How does a small protein hold a surface that mixes greasy patches, an exposed aromatic ring and charges of both signs? That is the problem posed by this site on a bacterial Mov34/MPN/PAD-1 family protein. A binder needs nonpolar side chains for the greasy parts and well-matched charges for the rest, all on one small scaffold. Here the scaffold is a 64-residue minibinder. No measured affinities support what follows: structures and outcomes alike are computed predictions.

The target, which may be one domain of a longer protein: MIELRITAASRAAIAADAVACYPEEACGFIIERAGNEEVVRVTNVQNQRHAADPKRRDARTAYSMGPEAAPILIGHDRGELTIRAIYHSHPDHDAYFSVEDYKQATVWDEPSYPNAGQLVISVRSGAVRAIKAFAWNAASREFAEITLTVE

The starting minibinder: MSLGDFKVVDLSIREMSPGRYIGHILAQDPDGELHLFPIPVDEDDDEVVIEDDNGDVFIVEIPR

Computed backbone of the complex, before any changes:
Amino acid sequence: MIELRITAASRAAIAADAVACYPEEACGFIIERAGNEEVVRVTNVQNQRHAADPKRRDARTAYSMGPEAAPILIGHDRGELTIRAIYHSHPDHDAYFSVEDYKQATVWDEPSYPNAGQLVISVRSGAVRAIKAFAWNAASREFAEITLTVE
Amino acid sequence: MSLGDFKVVDLSIREMSPGRYIGHILAQDPDGELHLFPIPVDEDDDEVVIEDDNGDVFIVEIPR
Repeated sequence: MIELRITAASRAAIAADAVACYPEEACGFIIERAGNEEVVRVTNVQNQRHAADPKRRDARTAYSMGPEAAPILIGHDRGELTIRAIYHSHPDHDAYFSVEDYKQATVWDEPSYPNAGQLVISVRSGAVRAIKAFAWNAASREFAEITLTVE
Repeated sequence: MSLGDFKVVDLSIREMSPGRYIGHILAQDPDGELHLFPIPVDEDDDEVVIEDDNGDVFIVEIPR
């Protein structure tokens, strides 16, 4: 994948979710189902994980998808929908694909969703500063920045 | 199906590569709350082995 194409409505929705969750990480999906593009926002349950184990990061620096992600993830695995992108926000940091993002996106150094784009939304002081797209490059075995096209 | 104290509500498993499986489990705790567990899960979580009716074996970690 060298380009991810999304609608202006989808870009606006994920930007709004990132602002609404600030100073915590937002997360969710852009999917295609029955020929229609759809944004699915997901609750970040990282604070519940942090409360259960204080050694874990809290929701300001990490995300864990809540159970409303299940229909999307399970539906994709059954071939019922396409995950076009997985998005999350970086409160008070730049839009880059970190080592932690890599670990979350891979199992055994293989991408869990090799055909999905990864969208990172930089939010600083409650405002979106950048949205960047990344995709798995099988030749270099990394998530490389790709062109994000809003139509 | 049950997984420790959780009731499995739904799951999906797909073969990522030969002999390597990934997926998700949607499970309900005794209080009725839903949890989403990835397959495989974090190394720090408890592991449970699931065998389906076809004899295929999957390793799943469930936080306690």

In the starting model, three binder strands meet the target. On strand 1, the binder's Asp10 forms a salt bridge with the target's Arg78, while Arg14 pairs with the target's Asp77 and its side chain hydrogen-bonds to the backbone of Ser112. On strands 2 and 3, the binder's Leu26, Leu34 and Leu36 cover the target's Pro67, Ala69 and Ala70. The binder's Met16, Arg20 and Pro40 gather around the target's Trp108.

Each candidate below is compared with the baseline, meaning the best design so far. A candidate that ranks better becomes the new baseline; otherwise the baseline stands.

### L36F

Does a bulkier, aromatic side chain suit strand 3, where the binder's Leu36 rests on the target's Ala69 and Ala70? L36F ranks about level with the baseline, which stays. Phe36 reaches more of the greasy patch, adding Pro67 and Leu73, but the binder's Met16 loses Trp108 and Ile22 loses Val107 and Ser112. Gains in one place and losses in another may roughly cancel.

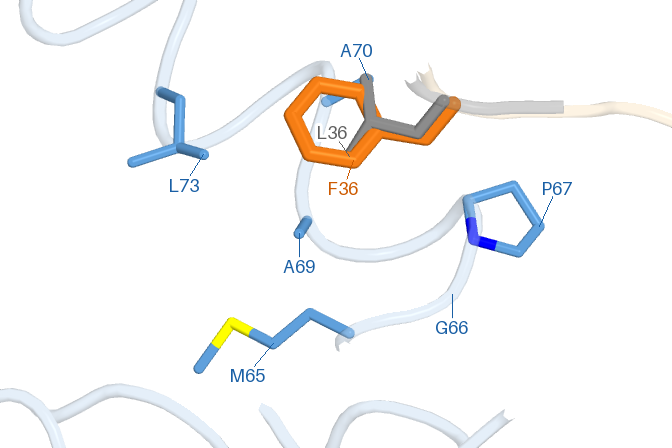
Close-up of L36F, with the old side chain in gray, the new one in orange and target residues including Pro67, Ala69, Ala70 and Leu73 in blue. Throughout, dashed lines are the polar contacts of just the one model drawn; some don't hold up in repeat predictions, and the text doesn't count them.

### R20I

What if the arginine on strand 2 that lies against the target's Trp108 becomes a plain hydrocarbon? R20I is predicted to diminish binding, so the baseline stands. The model gives no reliable placement for Ile20, so its new contacts are unknown. What is certain is the loss of a long, positively charged side chain, which probably suits an aromatic ring with acidic Glu110 nearby.

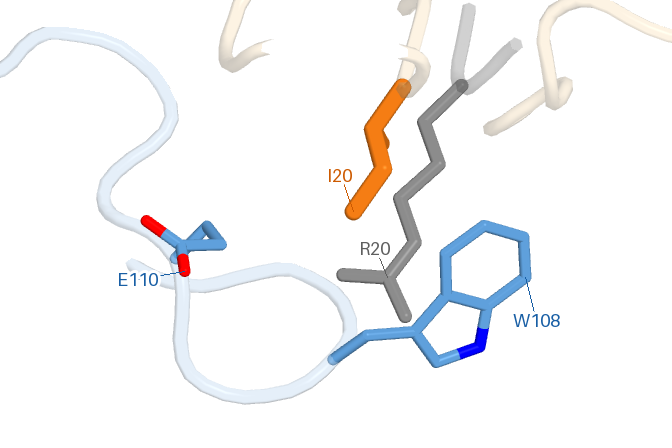
Close-up of R20I beside the target's Trp108 and Glu110.

### D42E

Asp42, on strand 3, forms a salt bridge with the target's Arg56. Does the same charge on a longer side chain do as well? D42E scores on a par with the baseline and is not carried forward. Glu42 lies against the target's Trp108 instead, and the salt bridge is gone. Elsewhere, the binder's Arg14 gains His76, while Met16 and Ile22 lose contacts. The mutation looks harmless, with no clear net gain.

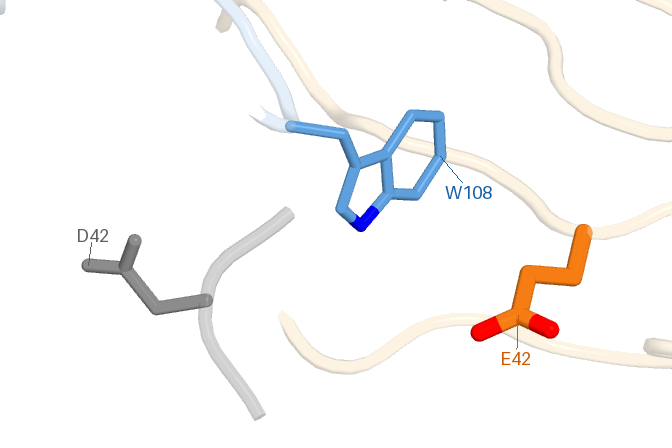
Close-up of D42E near the target's Trp108, with the old binder laid onto the new pose.

### R14Y and L26F

Can two aromatics replace Arg14, which pairs with the target's Asp77, and Leu26, which sits on the target's Ala70? This candidate ranks far below the baseline, which is kept. Neither new side chain has a trustworthy position. Tyrosine cannot supply arginine's positive charge to Asp77, a likely part of the problem, but the two mutations came together and the blame cannot be divided.

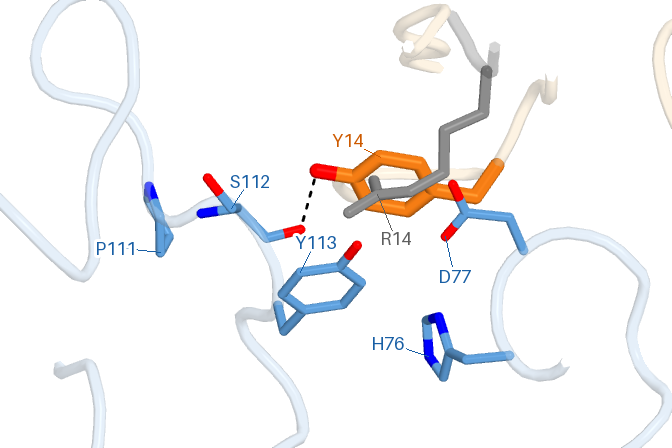
Close-up of R14Y, with the target's His76, Asp77, Pro111, Ser112 and Tyr113.

### S12L and R14Y

What happens if strand 1 turns less polar at two positions that both touch the target's Asp77? S12L with R14Y is predicted to be very harmful, and the baseline is unchanged. Ser12 had hydrogen-bonded to Asp77 and Arg14 had paired with it. Leucine can do neither job, and tyrosine lacks the charge. Leaving an acidic residue poorly answered is a plausible cause, though the new side chains are not confidently placed.

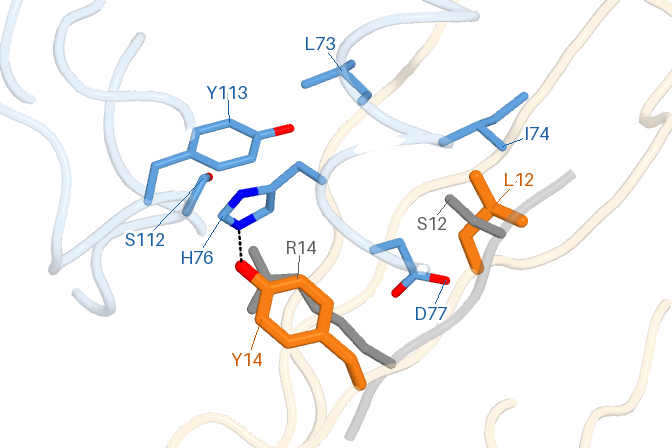
Close-up of S12L and R14Y, with target residues including Ile74, Asp77, Ser112 and Tyr113.

### L11I and L26W

Leu11 meets the target's Arg78 through a backbone hydrogen bond, and Leu26 covers Ala70. Do a branched residue at the first position and a large aromatic at the second fit? The pair scores far below the baseline and is dropped. No dependable pose shows where Ile11 or Trp26 goes. Tryptophan is much larger than leucine, so crowding against the target is a reasonable suspicion, but nothing here separates its effect from that of L11I.

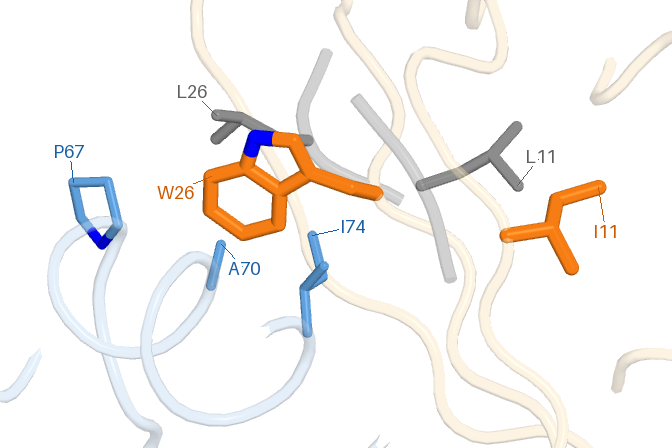
Close-up of L11I and L26W, with the target's Pro67, Ala70 and Ile74.

### R14N and M16W

Would a shorter polar residue at 14 and a broad aromatic at 16 serve strand 1 better? The prediction is a large drop in rank, and the baseline remains. Asparagine is polar but uncharged, so it cannot form Arg14's salt bridge with the target's Asp77. Met16 had been touching the target's Val107, Trp108 and Glu110; where Trp16 settles is uncertain. Either mutation, or both, could be responsible.

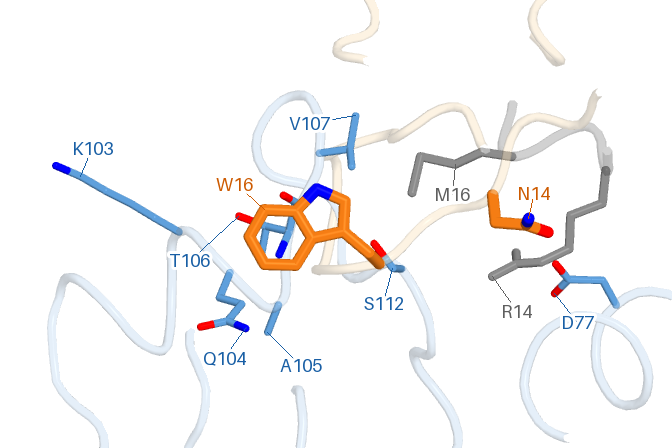
Close-up of R14N and M16W laid onto the earlier design's pose, with target residues including Asp77, Val107 and Ser112.

### P40L

On strand 3, does a flexible leucine do better than Pro40 against the target's Val107 and Trp108? P40L ranks higher and becomes the new baseline. Its own contacts do not explain why, since Leu40 touches the same two residues. The differences lie elsewhere: the binder's Glu51 forms a salt bridge with Arg49, Asn54 hydrogen-bonds to Gln48 and Arg14 reaches His76, while Ile22 loses Val107 and Leu34 loses Pro67.

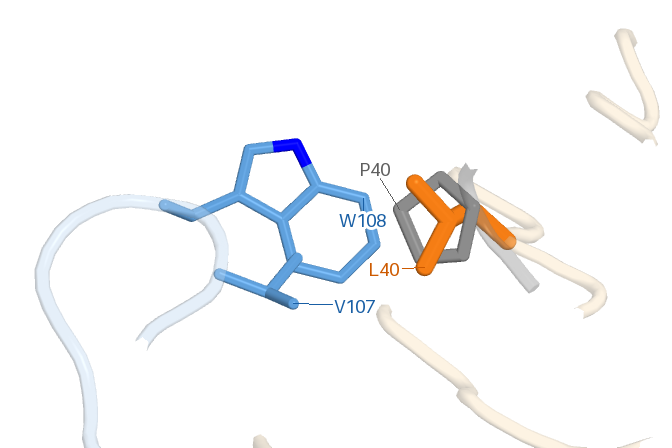
Close-up of P40L against the target's Val107 and Trp108.

### S17K, H24N and D42R

What do three polar changes do together: lysine for Ser17 at strand 1, asparagine for His24 on strand 2 and arginine for Asp42 on strand 3? They are predicted to boost binding, and all three are carried forward. Ser17 had no steady contact; Lys17 forms a salt bridge with the target's Glu110. Arg42 lies on Trp108, which Asp42 only grazed. Asn24 keeps Leu73 but not His24's hydrogen bond to Asp77. Opposite charges at Lys17 and Glu110 probably help, though the three effects cannot be separated.

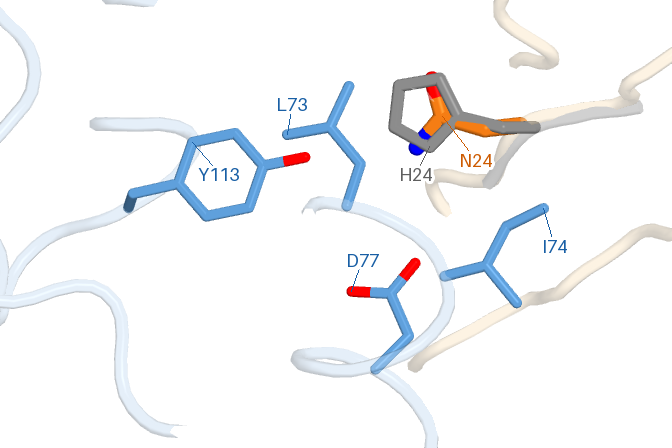
Close-up of H24N, with the target's Leu73, Ile74, Asp77 and Tyr113.

### L36V

Leu36 touches the target's Ala70 in the current model. Is a slightly smaller greasy residue enough? L36V scores below the baseline, which stays in place. Val36 still meets Ala70 and even adds Pro67, so the contact list does not account for the result. One cautious reading is that valine, being shorter, fills the space less well than leucine.

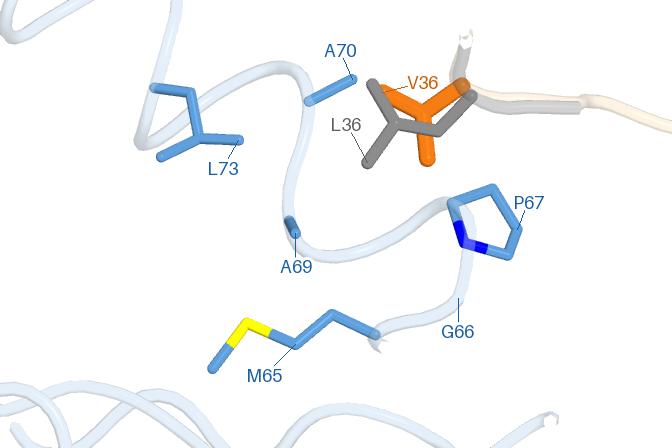
Close-up of L36V, with target residues including Pro67, Ala69, Ala70 and Leu73.

### R14T, L26Y and R42K

How does the interface respond when Arg14 becomes threonine, Leu26 tyrosine and Arg42 lysine? The candidate ranks far worse, and the baseline holds. Arg42 to lysine keeps a positive charge, but R14T removes the one that faces the target's Asp77, and L26Y puts a polar hydroxyl on a side chain that had covered Ala70. The lost charge is a likely contributor. None of the three is confidently placed, and none was tried alone.

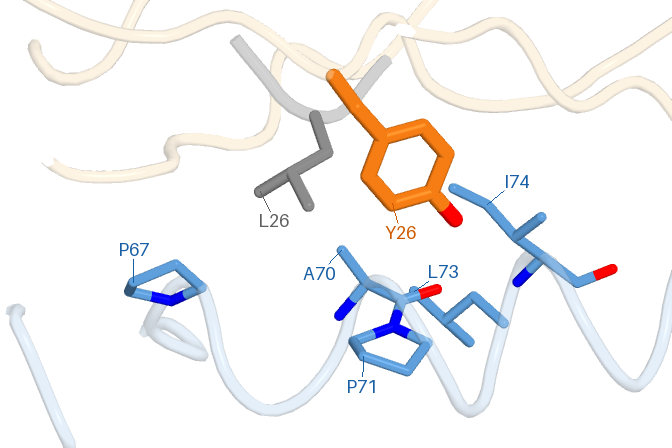
Close-up of L26Y laid onto the earlier design's pose, with target residues including Pro67, Ala70 and Leu73.

### D10W, R14T and L40Y

Can strand 1 give up both its acidic Asp10 and its basic Arg14 while Leu40 turns into tyrosine? This combination is predicted to be severely harmful and is set aside. Asp10 had paired with the target's Arg78, and Arg14 with Asp77. Neither tryptophan nor threonine carries a charge to replace those partners, which may explain much of the fall. The part played by L40Y stays unknown, as no new side chain has a settled pose.

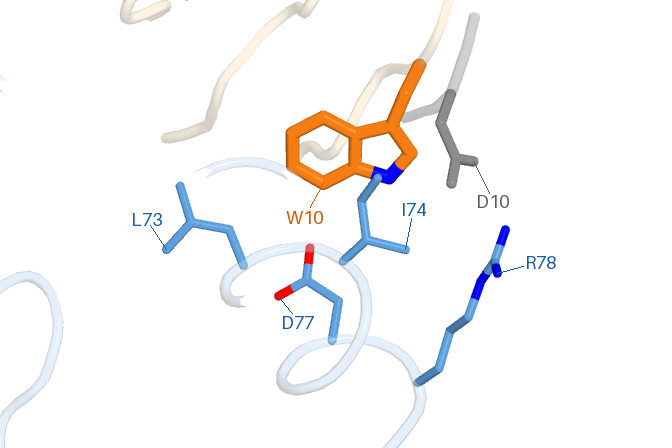
Close-up of D10W, with the target's Leu73, Ile74, Asp77 and Arg78.

### R20L

Does leucine, another plain hydrocarbon, work where Arg20 lies against the target's Trp108? R20L ranks lower than the baseline, so arginine stays. Leu20 touches Glu110 and no longer Trp108. Leucine offers that acidic residue no opposite charge, a plausible reason for the loss that would apply to isoleucine here too. Several neighboring contacts also shift, including the loss of Leu40 against Trp108.

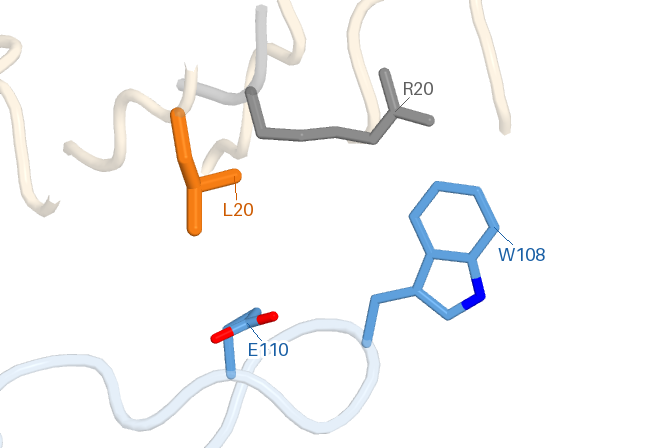
Close-up of R20L beside the target's Trp108 and Glu110.

### N54F

Asn54 sits in a loop, resting on the target's Ala52 and hydrogen-bonding to Arg56 through its backbone. What does a large aromatic do there? N54F scores above the baseline and takes its place. Oddly, Phe54 itself only brushes Arg49 and Arg56. The visible gain is next door, where the binder's Asp53 forms a salt bridge with Arg49. That pairing of opposite charges may matter more than anything phenylalanine touches.

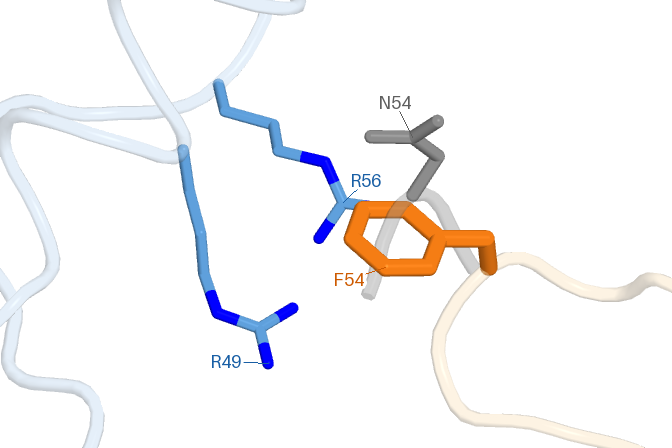
Close-up of N54F near the target's Arg49 and Arg56, with the old binder laid onto the new pose.

### R14S and K17R

What if Arg14 shrinks to serine while Lys17 becomes arginine, both on strand 1? The result is far worse than the baseline, which is retained. Lys17 was only grazing the target's Trp108 and Glu110 in this model, and arginine keeps its charge. Serine, by contrast, is small and neutral, and cannot pair with Asp77. That makes R14S the likelier culprit, but the two were never tested apart, and neither has a reliable pose.

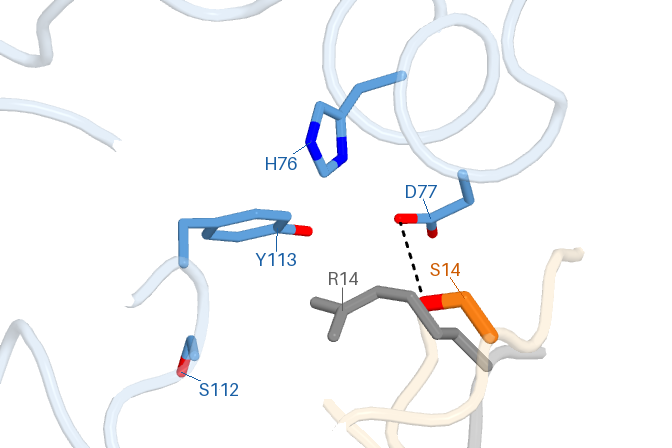
Close-up of R14S, with the target's His76, Asp77, Ser112 and Tyr113.

### L34I, L36F and L40F

Can strand 3 be repacked with isoleucine at 34 and phenylalanine at 36 and 40? The triple ranks roughly even with the baseline, which does not change. Ile34 keeps the target's Pro67, Phe40 keeps Val107 and Trp108, and Phe36 spreads over Gly66, Ala69, Ala70 and Leu73. Met16, meanwhile, loses Trp108. The greasy patch seems to tolerate these shapes, but extra contact brings no clear predicted advantage.

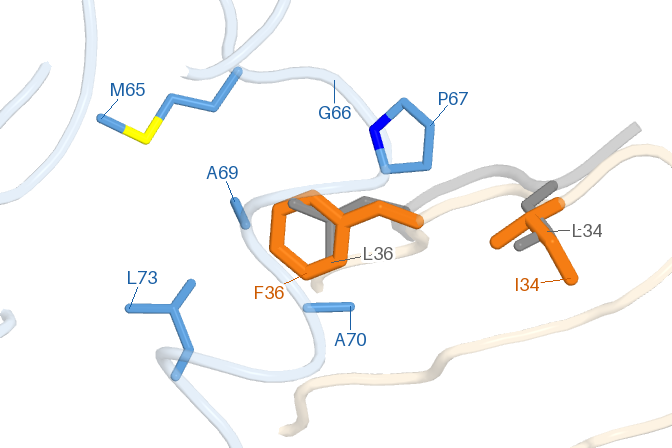
Close-up of L34I and L36F, with target residues including Pro67, Ala69, Ala70 and Leu73.

### P38S and L40P

What happens when Pro38 becomes serine and position 40 returns to proline, both on strand 3? The pair is predicted to be helpful and becomes the new baseline. Ser38 just grazes the target's Leu73, and Pro40 keeps Trp108 but loses Val107. Gains appear elsewhere: Tyr21 makes a backbone hydrogen bond to Trp108, Asn24 hydrogen-bonds to Asp77, and Leu36 adds Ala69. These polar links may help, but credit cannot be split between the two mutations.

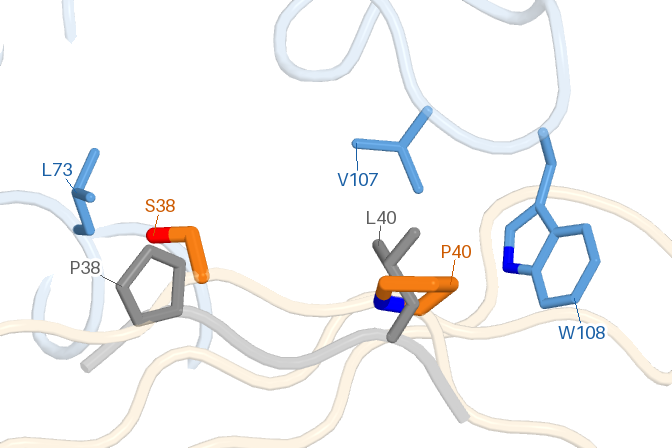
Close-up of P38S and L40P, with the target's Leu73, Val107 and Trp108.

### The best design

The last baseline is the best design overall, and it ranks far above the starting one. It differs by S17K, H24N, P38S, D42R and N54F, with proline back at position 40: MSLGDFKVVDLSIREMKPGRYIGNILAQDPDGELHLFSIPVREDDDEVVIEDDFGDVFIVEIPR

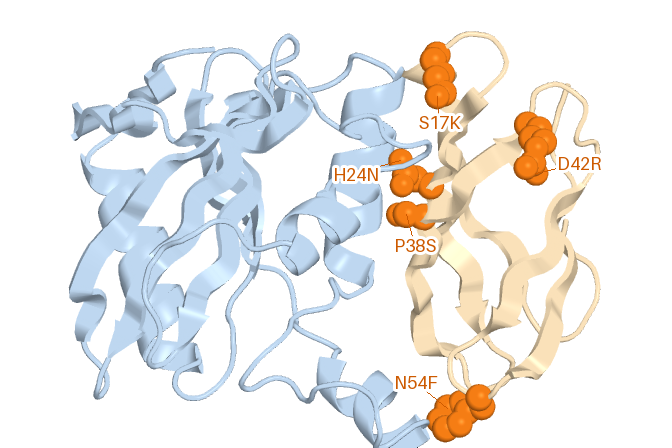
The whole final complex, with the target in pale blue, the binder in pale orange and the side chains that differ from the start as orange spheres.

### What this target wants from a binder

The predictions favor matched charges on strand 1. The binder's Arg14 answers the target's Asp77, and every candidate that replaced it, with tyrosine, asparagine, threonine or serine, fell far behind. Each carried another mutation too, so the case is strong but not isolated. Asp10 opposite Arg78 and Ser12 beside Asp77 also look worth keeping, on thinner evidence. Lys17 near Glu110 arrived in a successful group.

Around the target's Trp108, the clearest need is Arg20: isoleucine and leucine each ranked worse on their own. Arg42 lies on the same ring, but its benefit was never separated from that of its companions.

The greasy patch of Pro67, Ala69, Ala70 and Leu73 favors medium to large nonpolar side chains. At position 36, leucine and phenylalanine fare about equally, while valine is worse. At 26, leucine is the safe choice, since phenylalanine, tryptophan and tyrosine appeared only in candidates that fell sharply, always with other changes.

Position 40 gives no fixed rule: leucine helped in one setting, and proline returned in a better design alongside P38S. At the loop, Phe54 is favored, perhaps through Asp53, which in the final model pairs with the target's Arg49 and Arg56.

What to avoid, then, is removing a charge that has a partner, swapping Arg20 for a hydrocarbon, or assuming that more contact means a better predicted rank.